# Interface mutations in a nanobody designed against colicin

The target is a bacterial colicin: MKSIPHWLRIWIQSALIGEIYPSIRAIAVKFTDSKEFTLRYYLEKEPTDFDRESCSMVMTEILANTSSKEEIKKVKEECFFSDKLLRDIDVLDGLVFARREYEIEK

The starting nanobody, numbered sequentially like the target, is: QLQLVESGGGLVQAGGSLRLSCTASGSYDSIGWFRQGPGKEREFVAVIGAGTGITYYVDSVKGRFTISRDNAKNTLYLQMNSLKSEDTAVYYCAALVRIGLRLYQYWGKGTRVTVSS

A model of the two together, with the target as the first chain:
């Protein structure tokens, strides 16, 4: 998370309040030196239009709250199905949400 | 419950200009424009925060499109200049409202913009 500025972390967390639903396994973010922001959903099944719209709503809320001094120049929204263990997914610059998942041995 | 009504679409030659309007029936936290081109998925165009006044634009329209509001009329505008054929789309007004803990998104019915070469 060191590459994610504190101002952006605040808006990400604020936008996600009430917007997490059961099929979201994890949400990863990336923010580059060139001010390109990526919001990636890892879902437990193939993404639907609902999932893409939900990701878009969160991104839009983030963009609408950023200040002119802390500019986001380009955005990328990603919704992926993944059946990998969470420790094996690409976390980008870090996770802003991780569903509690257990490896069930018994 | 929030209603959004777009207007201002039409046929325009490449290089021309058009101004879209969207009148909202109530309050919102942010409002913006999306568009859907023929055979394409709906894509984000621009947004403005109601409290912040901060704007954001997709790269393909930066410098050509300007989003603005008239708070007295509760009306959102999209000034589109230097139009290109790839700007041909149905343009949708969309607003986000946080009610309790949830975000709700409301959509207008859209207004068609056709850019002829």
């Amino acid at each position: 998370m060191k590459s994610i500025p504190h101002w952006l972390r605040i808006w990400i967390q604020s936008a996600l309040i009430g917007e997490i639903y059961p099929s979201i396994r994890a949400i990863a973010v990336k923010f580059t030196d060139s001010k390109e922001f990526t919001l990636r959903y890892y879902l437990e099944k193939e993404p639907t239009d609902f999932d893409r719209e939900s990701c878009s709503m969160v991104m839009t809320e983030i963009l609408a709250n950023t200040s002119s001094k802390e500019e986001i120049k380009k955005v990328k929204e990603e919704c992926f199905f993944s059946d990998k263990l969470l420790r094996d997914i690409d976390v980008l610059d870090g996770l802003v949400f991780a569903r509690r998942e257990y490896e069930i041995e018994k | 419950q929030l209603q959004l009504v777009e207007s201002g679409g039409g046929l325009v030659q490449a290089g021309g200009s058009l101004r879209l309007s969207c009148t909202a029936s109530g309050s919102y936290d942010s409002i913006g424009w999306f568009r859907q081109g023929p055979g394409k998925e709906r894509e984000f165009v621009a947004v403005i925060g109601a409290g912040t006044g901060i704007t954001y634009y997709v790269d393909s329209v930066k410098g050509r499109f300007t989003i603005s509001r008239d708070n007295a009329k509760n009306t959102l505008y999209l000034q589109m200049n230097s139009l290109k054929s790839e700007d041909t789309a149905v343009y949708y007004c969309a607003a986000l409202v946080r009610i309790g803990l949830r975000l709700y998104q409301y959509w207008g019915k859209g207004t068609r913009v056709t850019v002829s070469s």

All structures and effects on binding described here are computed predictions, and none has been measured.

## The framework face and the third binding loop

The first mutant is S30W/Y56L. In the starting binder, S30 only grazes target T60, E61 and A64, whereas Y56 rests against target L63, I72, K73 and V75 and hydrogen-bonds to the K73 backbone. The mutant is predicted to bind worse. It has no reliable modelled pose, but leucine cannot supply tyrosine's hydroxyl, and tryptophan may crowd the target helix.

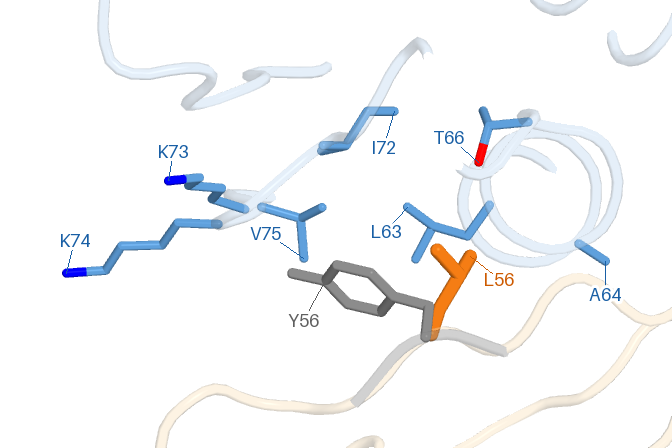
Y56L is overlaid on the earlier pose near target L63, I72, K73 and V75, with the old side chain gray, the new one orange and target residues blue. Dashes in these pictures mark polar contacts in a single prediction; the text goes by what most predictions agree on, which may be fewer bonds.

G49K/R98Y replaces a glycine that brushes target A64 and an arginine that hydrogen-bonds to the backbone of target S14 and I17. Predicted affinity is lower than for the starting design. The complex cannot be placed with confidence, though tyrosine is plausibly a poor substitute for a guanidinium group, which can donate to several carbonyls at once.

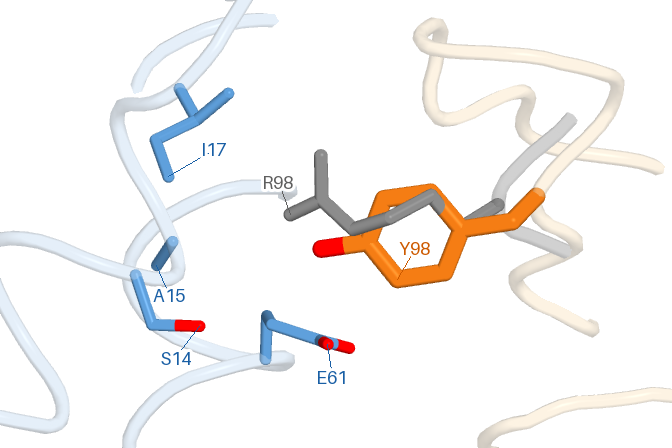
R98Y is superimposed on the earlier pose beside target S14, A15, I17 and E61.

R98N/R102S changes the same arginine along with binder R102, which lies against target G18, bonds to its backbone and forms a salt bridge with target E19. The pair is expected to hurt. The new contacts are uncertain, but both replacements are neutral and may be too short to reach the old partners.

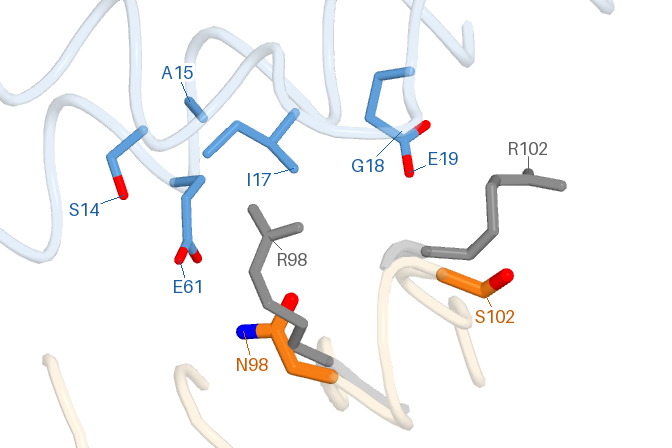
R98N/R102S is laid onto the earlier pose near target S14, I17, G18 and E19.

In R98Y/L101V, the backbone-binding arginine changes together with a leucine that skims target I17, G18 and E19. This mutant is expected to be a weaker binder than the start. No dependable pose emerges, although the recurring loss of R98 is a reasonable suspect.

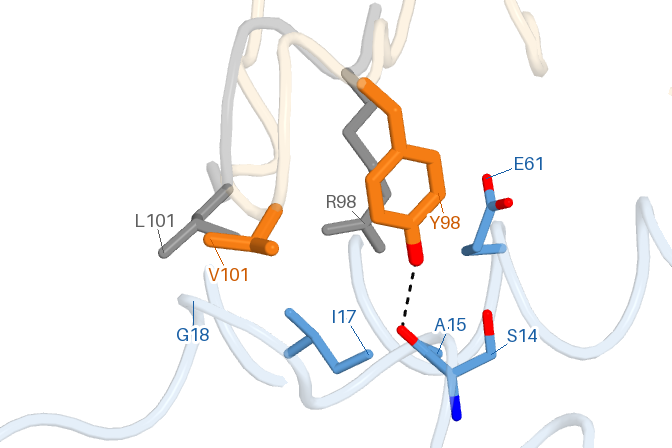
R98Y/L101V is shown with target S14, A15, I17, G18 and E61.

S30M/R98M/L103K/Q105W revisits binder S30 and R98 and extends further along the loop. Binder L103 contacts target E19 and E61, bonding to E19 through its own backbone, and Q105 leans on target M57. The combination is predicted to be harmful. With an unresolved pose and so many changes, no single mutation can be blamed.

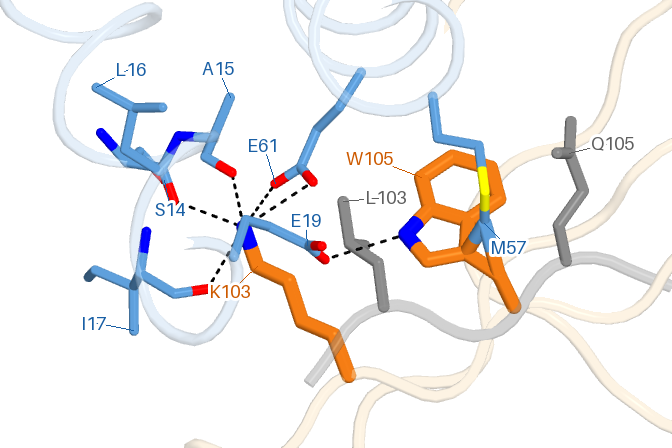
L103K and Q105W appear with target residues including E19, M57 and E61.

V47I/R98N enlarges a valine seated against target T60, L63 and A64, and shortens the side chain that reaches target S14 and I17. Predicted affinity falls below that of the start. The geometry is uncertain, but asparagine may again fail to span the distance to the target backbone.

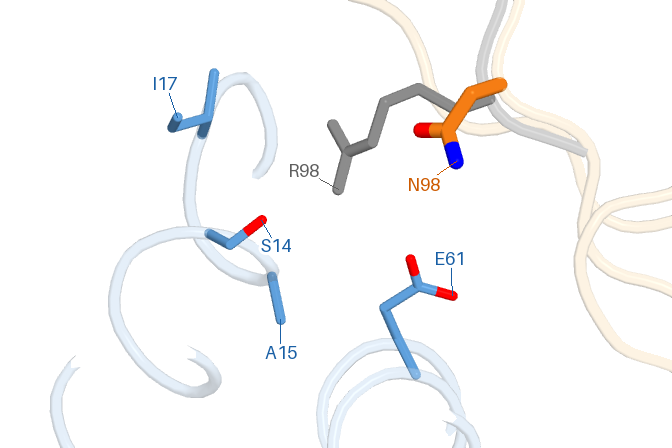
R98N is overlaid on the earlier pose beside target S14, A15, I17 and E61.

## Along the target helix from E53 to N65

Y104M/Q105L alters two binder residues that meet target M57, Y104 marginally and Q105 more closely. The mutant is predicted to bind worse, so the starting design remains the current lead. No trustworthy pose is available to explain why these hydrophobic replacements fare poorly beside a methionine.

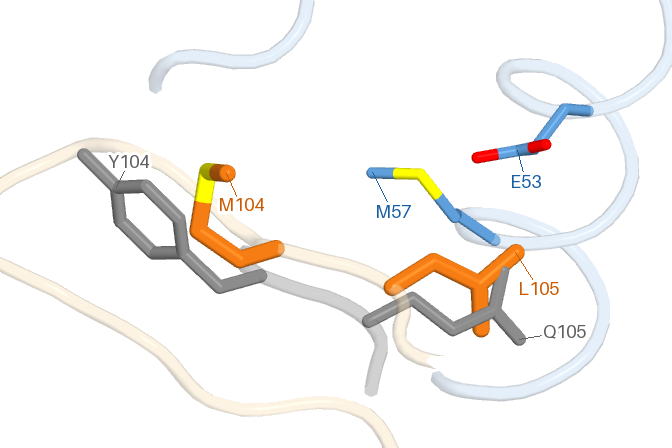
Y104M/Q105L is shown beside target E53 and M57.

L96E/Q105R places charges at a leucine that contacts target M57, T60 and E61, and at the glutamine on target M57. Predicted affinity is much higher, and this mutant becomes the current lead. Binder R105 keeps the M57 contact, forms a salt bridge with target E53, and hydrogen-bonds to target S56 and T60. Binder E96 still touches M57 and T60 but sits near the like charge of target E61. The arginine, with its reach and positive charge, is therefore the likelier source of the gain, although it is not tested alone.

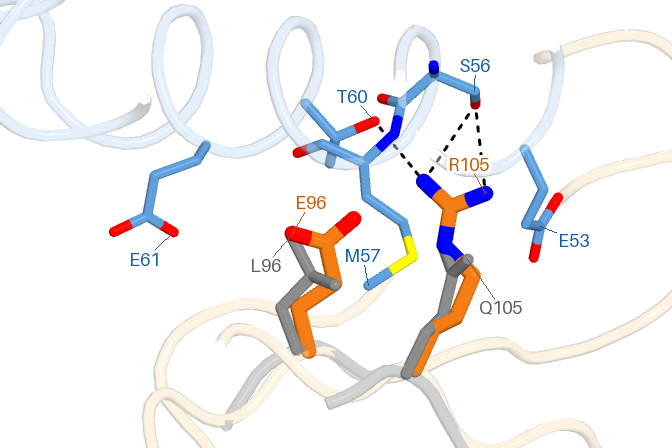
L96E/Q105R is shown with target E53, S56, M57, T60 and E61.

On this background, G49N/R102Y changes the glycine near target A64 and the arginine that engages target G18 and E19. The pair is expected to help, and both mutations are carried forward. Binder N49 settles against target A64 and hydrogen-bonds to its backbone and to target N65. Binder Y102 stays against G18 but gives up the hydrogen bond and salt bridge. The new bonds at the end of the helix may outweigh those losses.

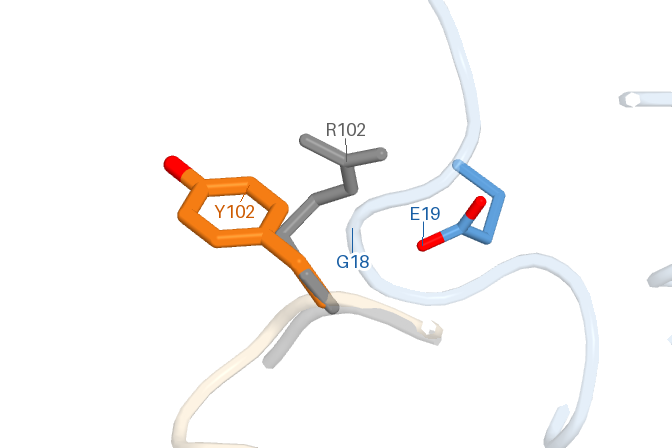
R102Y is shown beside target G18 and E19.

N49Y/R105L replaces the asparagine bonded to target A64 and N65 and the arginine bonded to target E53, S56 and T60. The result is predicted to bind far worse than the current lead. Its pose is unreliable, but leucine cannot reproduce arginine's polar bonds, and tyrosine may be too large for position 49.

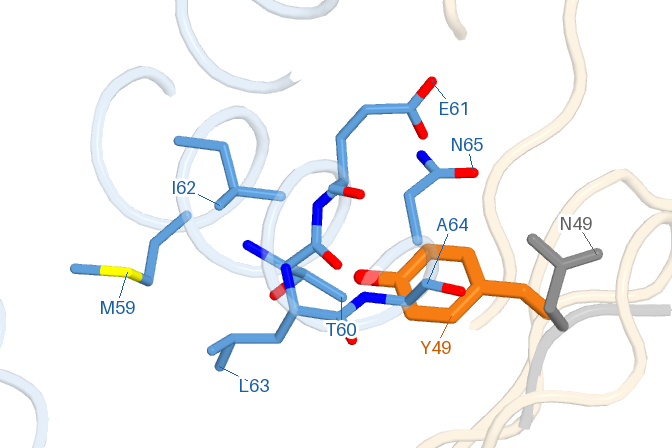
N49Y is laid onto the earlier pose alongside target residues M59 through N65.

I54N/E96L/V97G/Y104K includes a return to the original leucine at position 96. Beforehand, binder I54 touches target T66, E96 lies on target M57 and T60 near E61, V97 has no persistent contact, and Y104 grazes target M57. This mutant is expected to be a stronger binder and becomes the current lead. Binder N54 adds a hydrogen bond to the T66 backbone, while L96 fits against M57, T60 and E61, presumably relieving charge repulsion. Binder G97 and K104 make little or no contact, so their contributions are unclear.

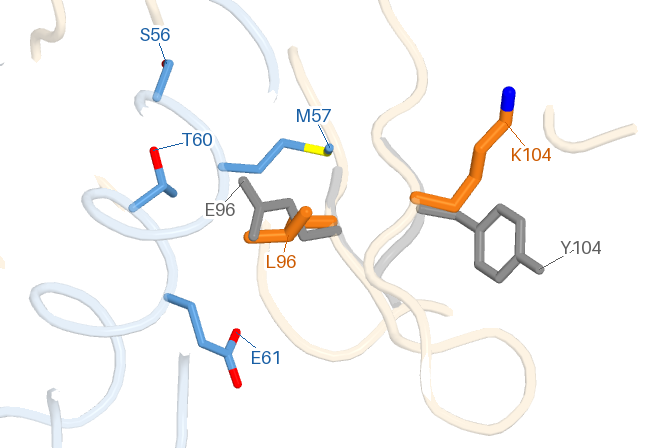
E96L and Y104K are shown with target S56, M57, T60 and E61.

## Around the target segment from S14 to E19

R98Y/R105Q removes two arginines: binder R98, now bonded to the backbone of target S14, A15 and I17, and R105, which engages target E53, S56, M57 and T60. Predicted affinity is much lower. Binder Y98 hydrogen-bonds to target E61 instead of the backbone, and Q105 retains only the M57 contact. Losing both polar networks probably accounts for the large drop.

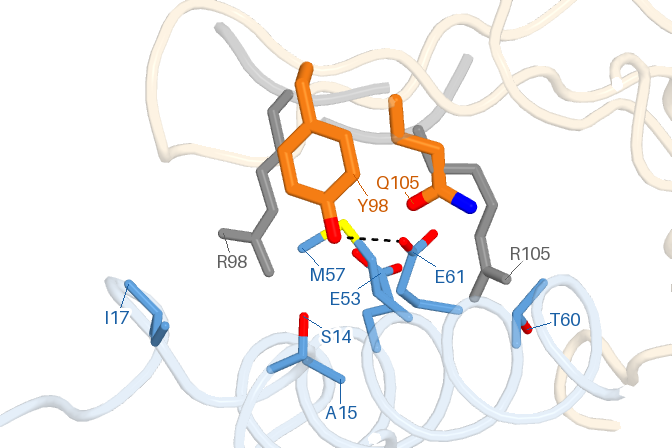
R98Y/R105Q appears with target residues including S14, I17, E53, M57 and E61.

The next mutant is V47N/Y56F/L101Y/L103R. In the current lead, V47 contacts target A64, and Y56 contacts target L63 and I72, bonding to the I72 backbone. Binder L101 skims target I17 through E19, while L103 lies against target E19, M57, V58 and E61. The set is expected to hurt considerably. Binder R103 forms salt bridges with E19 and E61 and bonds to the backbone of target S14, A15 and I17, but binder R98 loses its bonds to those same residues, suggesting that the arginines compete for one site. Meanwhile, binder F56 loses the hydrogen bond, N47 makes only faint contact and Y101 remains peripheral.

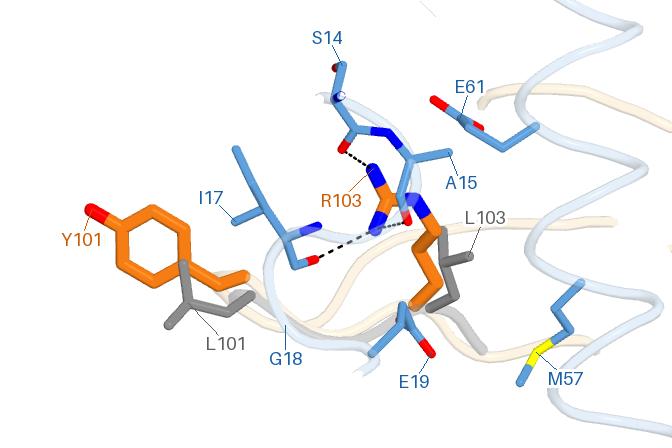
L103R and L101Y are shown near target S14, A15, I17, E19 and E61.

R98K/L101H/Y102D/L103F changes the backbone-binding R98, the peripheral L101, the Y102 that covers target G18, and the L103 that spans target E19 and the helix. This mutant is expected to be a far weaker binder. Binder K98 pairs with target E19 and E61 but keeps a backbone bond only to target I17. Binder H101 and D102 make no lasting contact, and F103 shifts to I17. The new salt bridges apparently cannot compensate for the lost hydrogen bonds and packing.

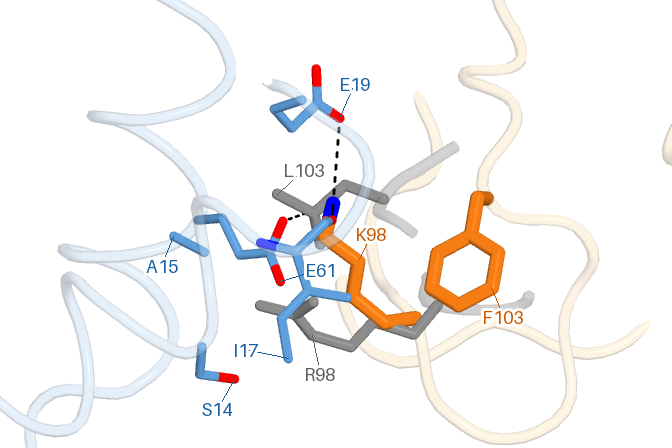
R98K and L103F are shown near target S14, A15, I17, E19 and E61, with the old binder laid onto the new pose.

D29S/Y102R replaces an aspartate with no stable target contact and the tyrosine on target G18. The pair is predicted to be harmless but no real help, and the current lead is retained. Binder S29 also makes no stable contact, and R102 only brushes target G18 and E19 without recovering its original salt bridge. Position 102 thus appears to accept either tyrosine or arginine here.

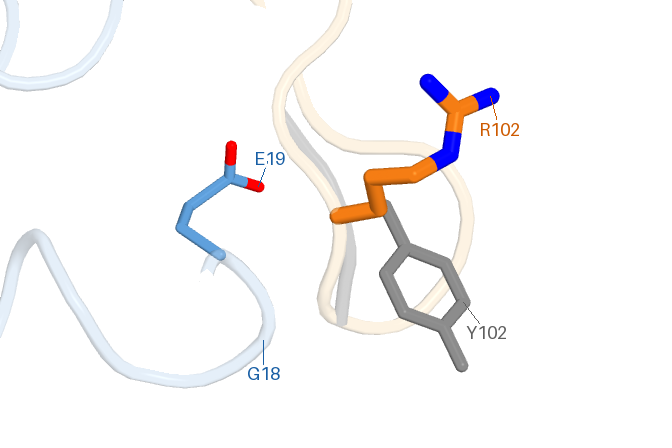
Y102R is shown beside target G18 and E19.

N49L/R98Y exchanges two binder residues that bond to the target backbone, N49 at A64 and R98 at S14, A15 and I17. The mutant is predicted to bind much worse. Binder L49 rests on target L63 and A64, and Y98 on target E61, but neither keeps the hydrogen bonds. Binder N54 also loses its bond to target T66, and binder D29 approaches the like charge of E61. Packing alone seems a poor replacement for these polar contacts.

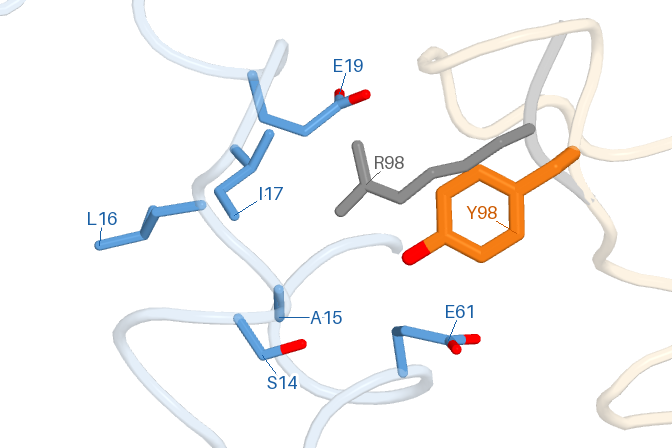
R98Y is shown with target S14 through I17, E19 and E61.

## The interface as a whole

The best design carries G49N/I54N/V97G/R102Y/Y104K/Q105R. Its interface is modelled with confidence, and it is predicted to bind far better than the starting nanobody.

Its sequence is: QLQLVESGGGLVQAGGSLRLSCTASGSYDSIGWFRQGPGKEREFVAVINAGTGNTYYVDSVKGRFTISRDNAKNTLYLQMNSLKSEDTAVYYCAALGRIGLYLKRYWGKGTRVTVSS

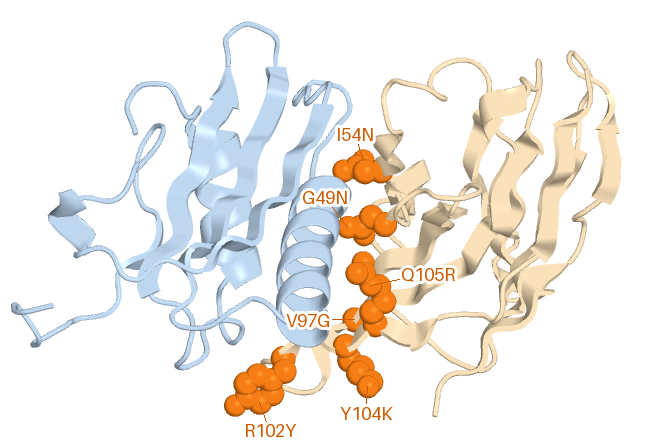
The final complex is shown with the target pale blue, the binder pale orange and the side chains that differ from the start as orange spheres.

Because the mutations come in groups, preferences at individual positions remain inferences. The predictions favor arginine at binder position 98, donating to the backbone of target S14, A15 and I17, and at position 105, joining target E53, S56 and T60. Between these sites, they favor leucines at binder positions 96 and 103 against target M57 and E61. Toward the end of the helix and beyond, the favored side chains can hydrogen-bond to the target backbone: binder N49 to A64, N54 to T66 and Y56 to I72. Binder F44 and V47 add nonpolar contact with target L63 and A64, while binder R42 and W107 also engage target E53.

The predictions argue against replacing binder R98, since every mutant lacking it has lower predicted affinity, even with lysine in its place. They also discourage removing R105, adding a competing arginine at position 103, and trading backbone hydrogen bonds for hydrophobic bulk at position 49. An acidic side chain near target E61 can be accommodated, but a neutral one appears preferable.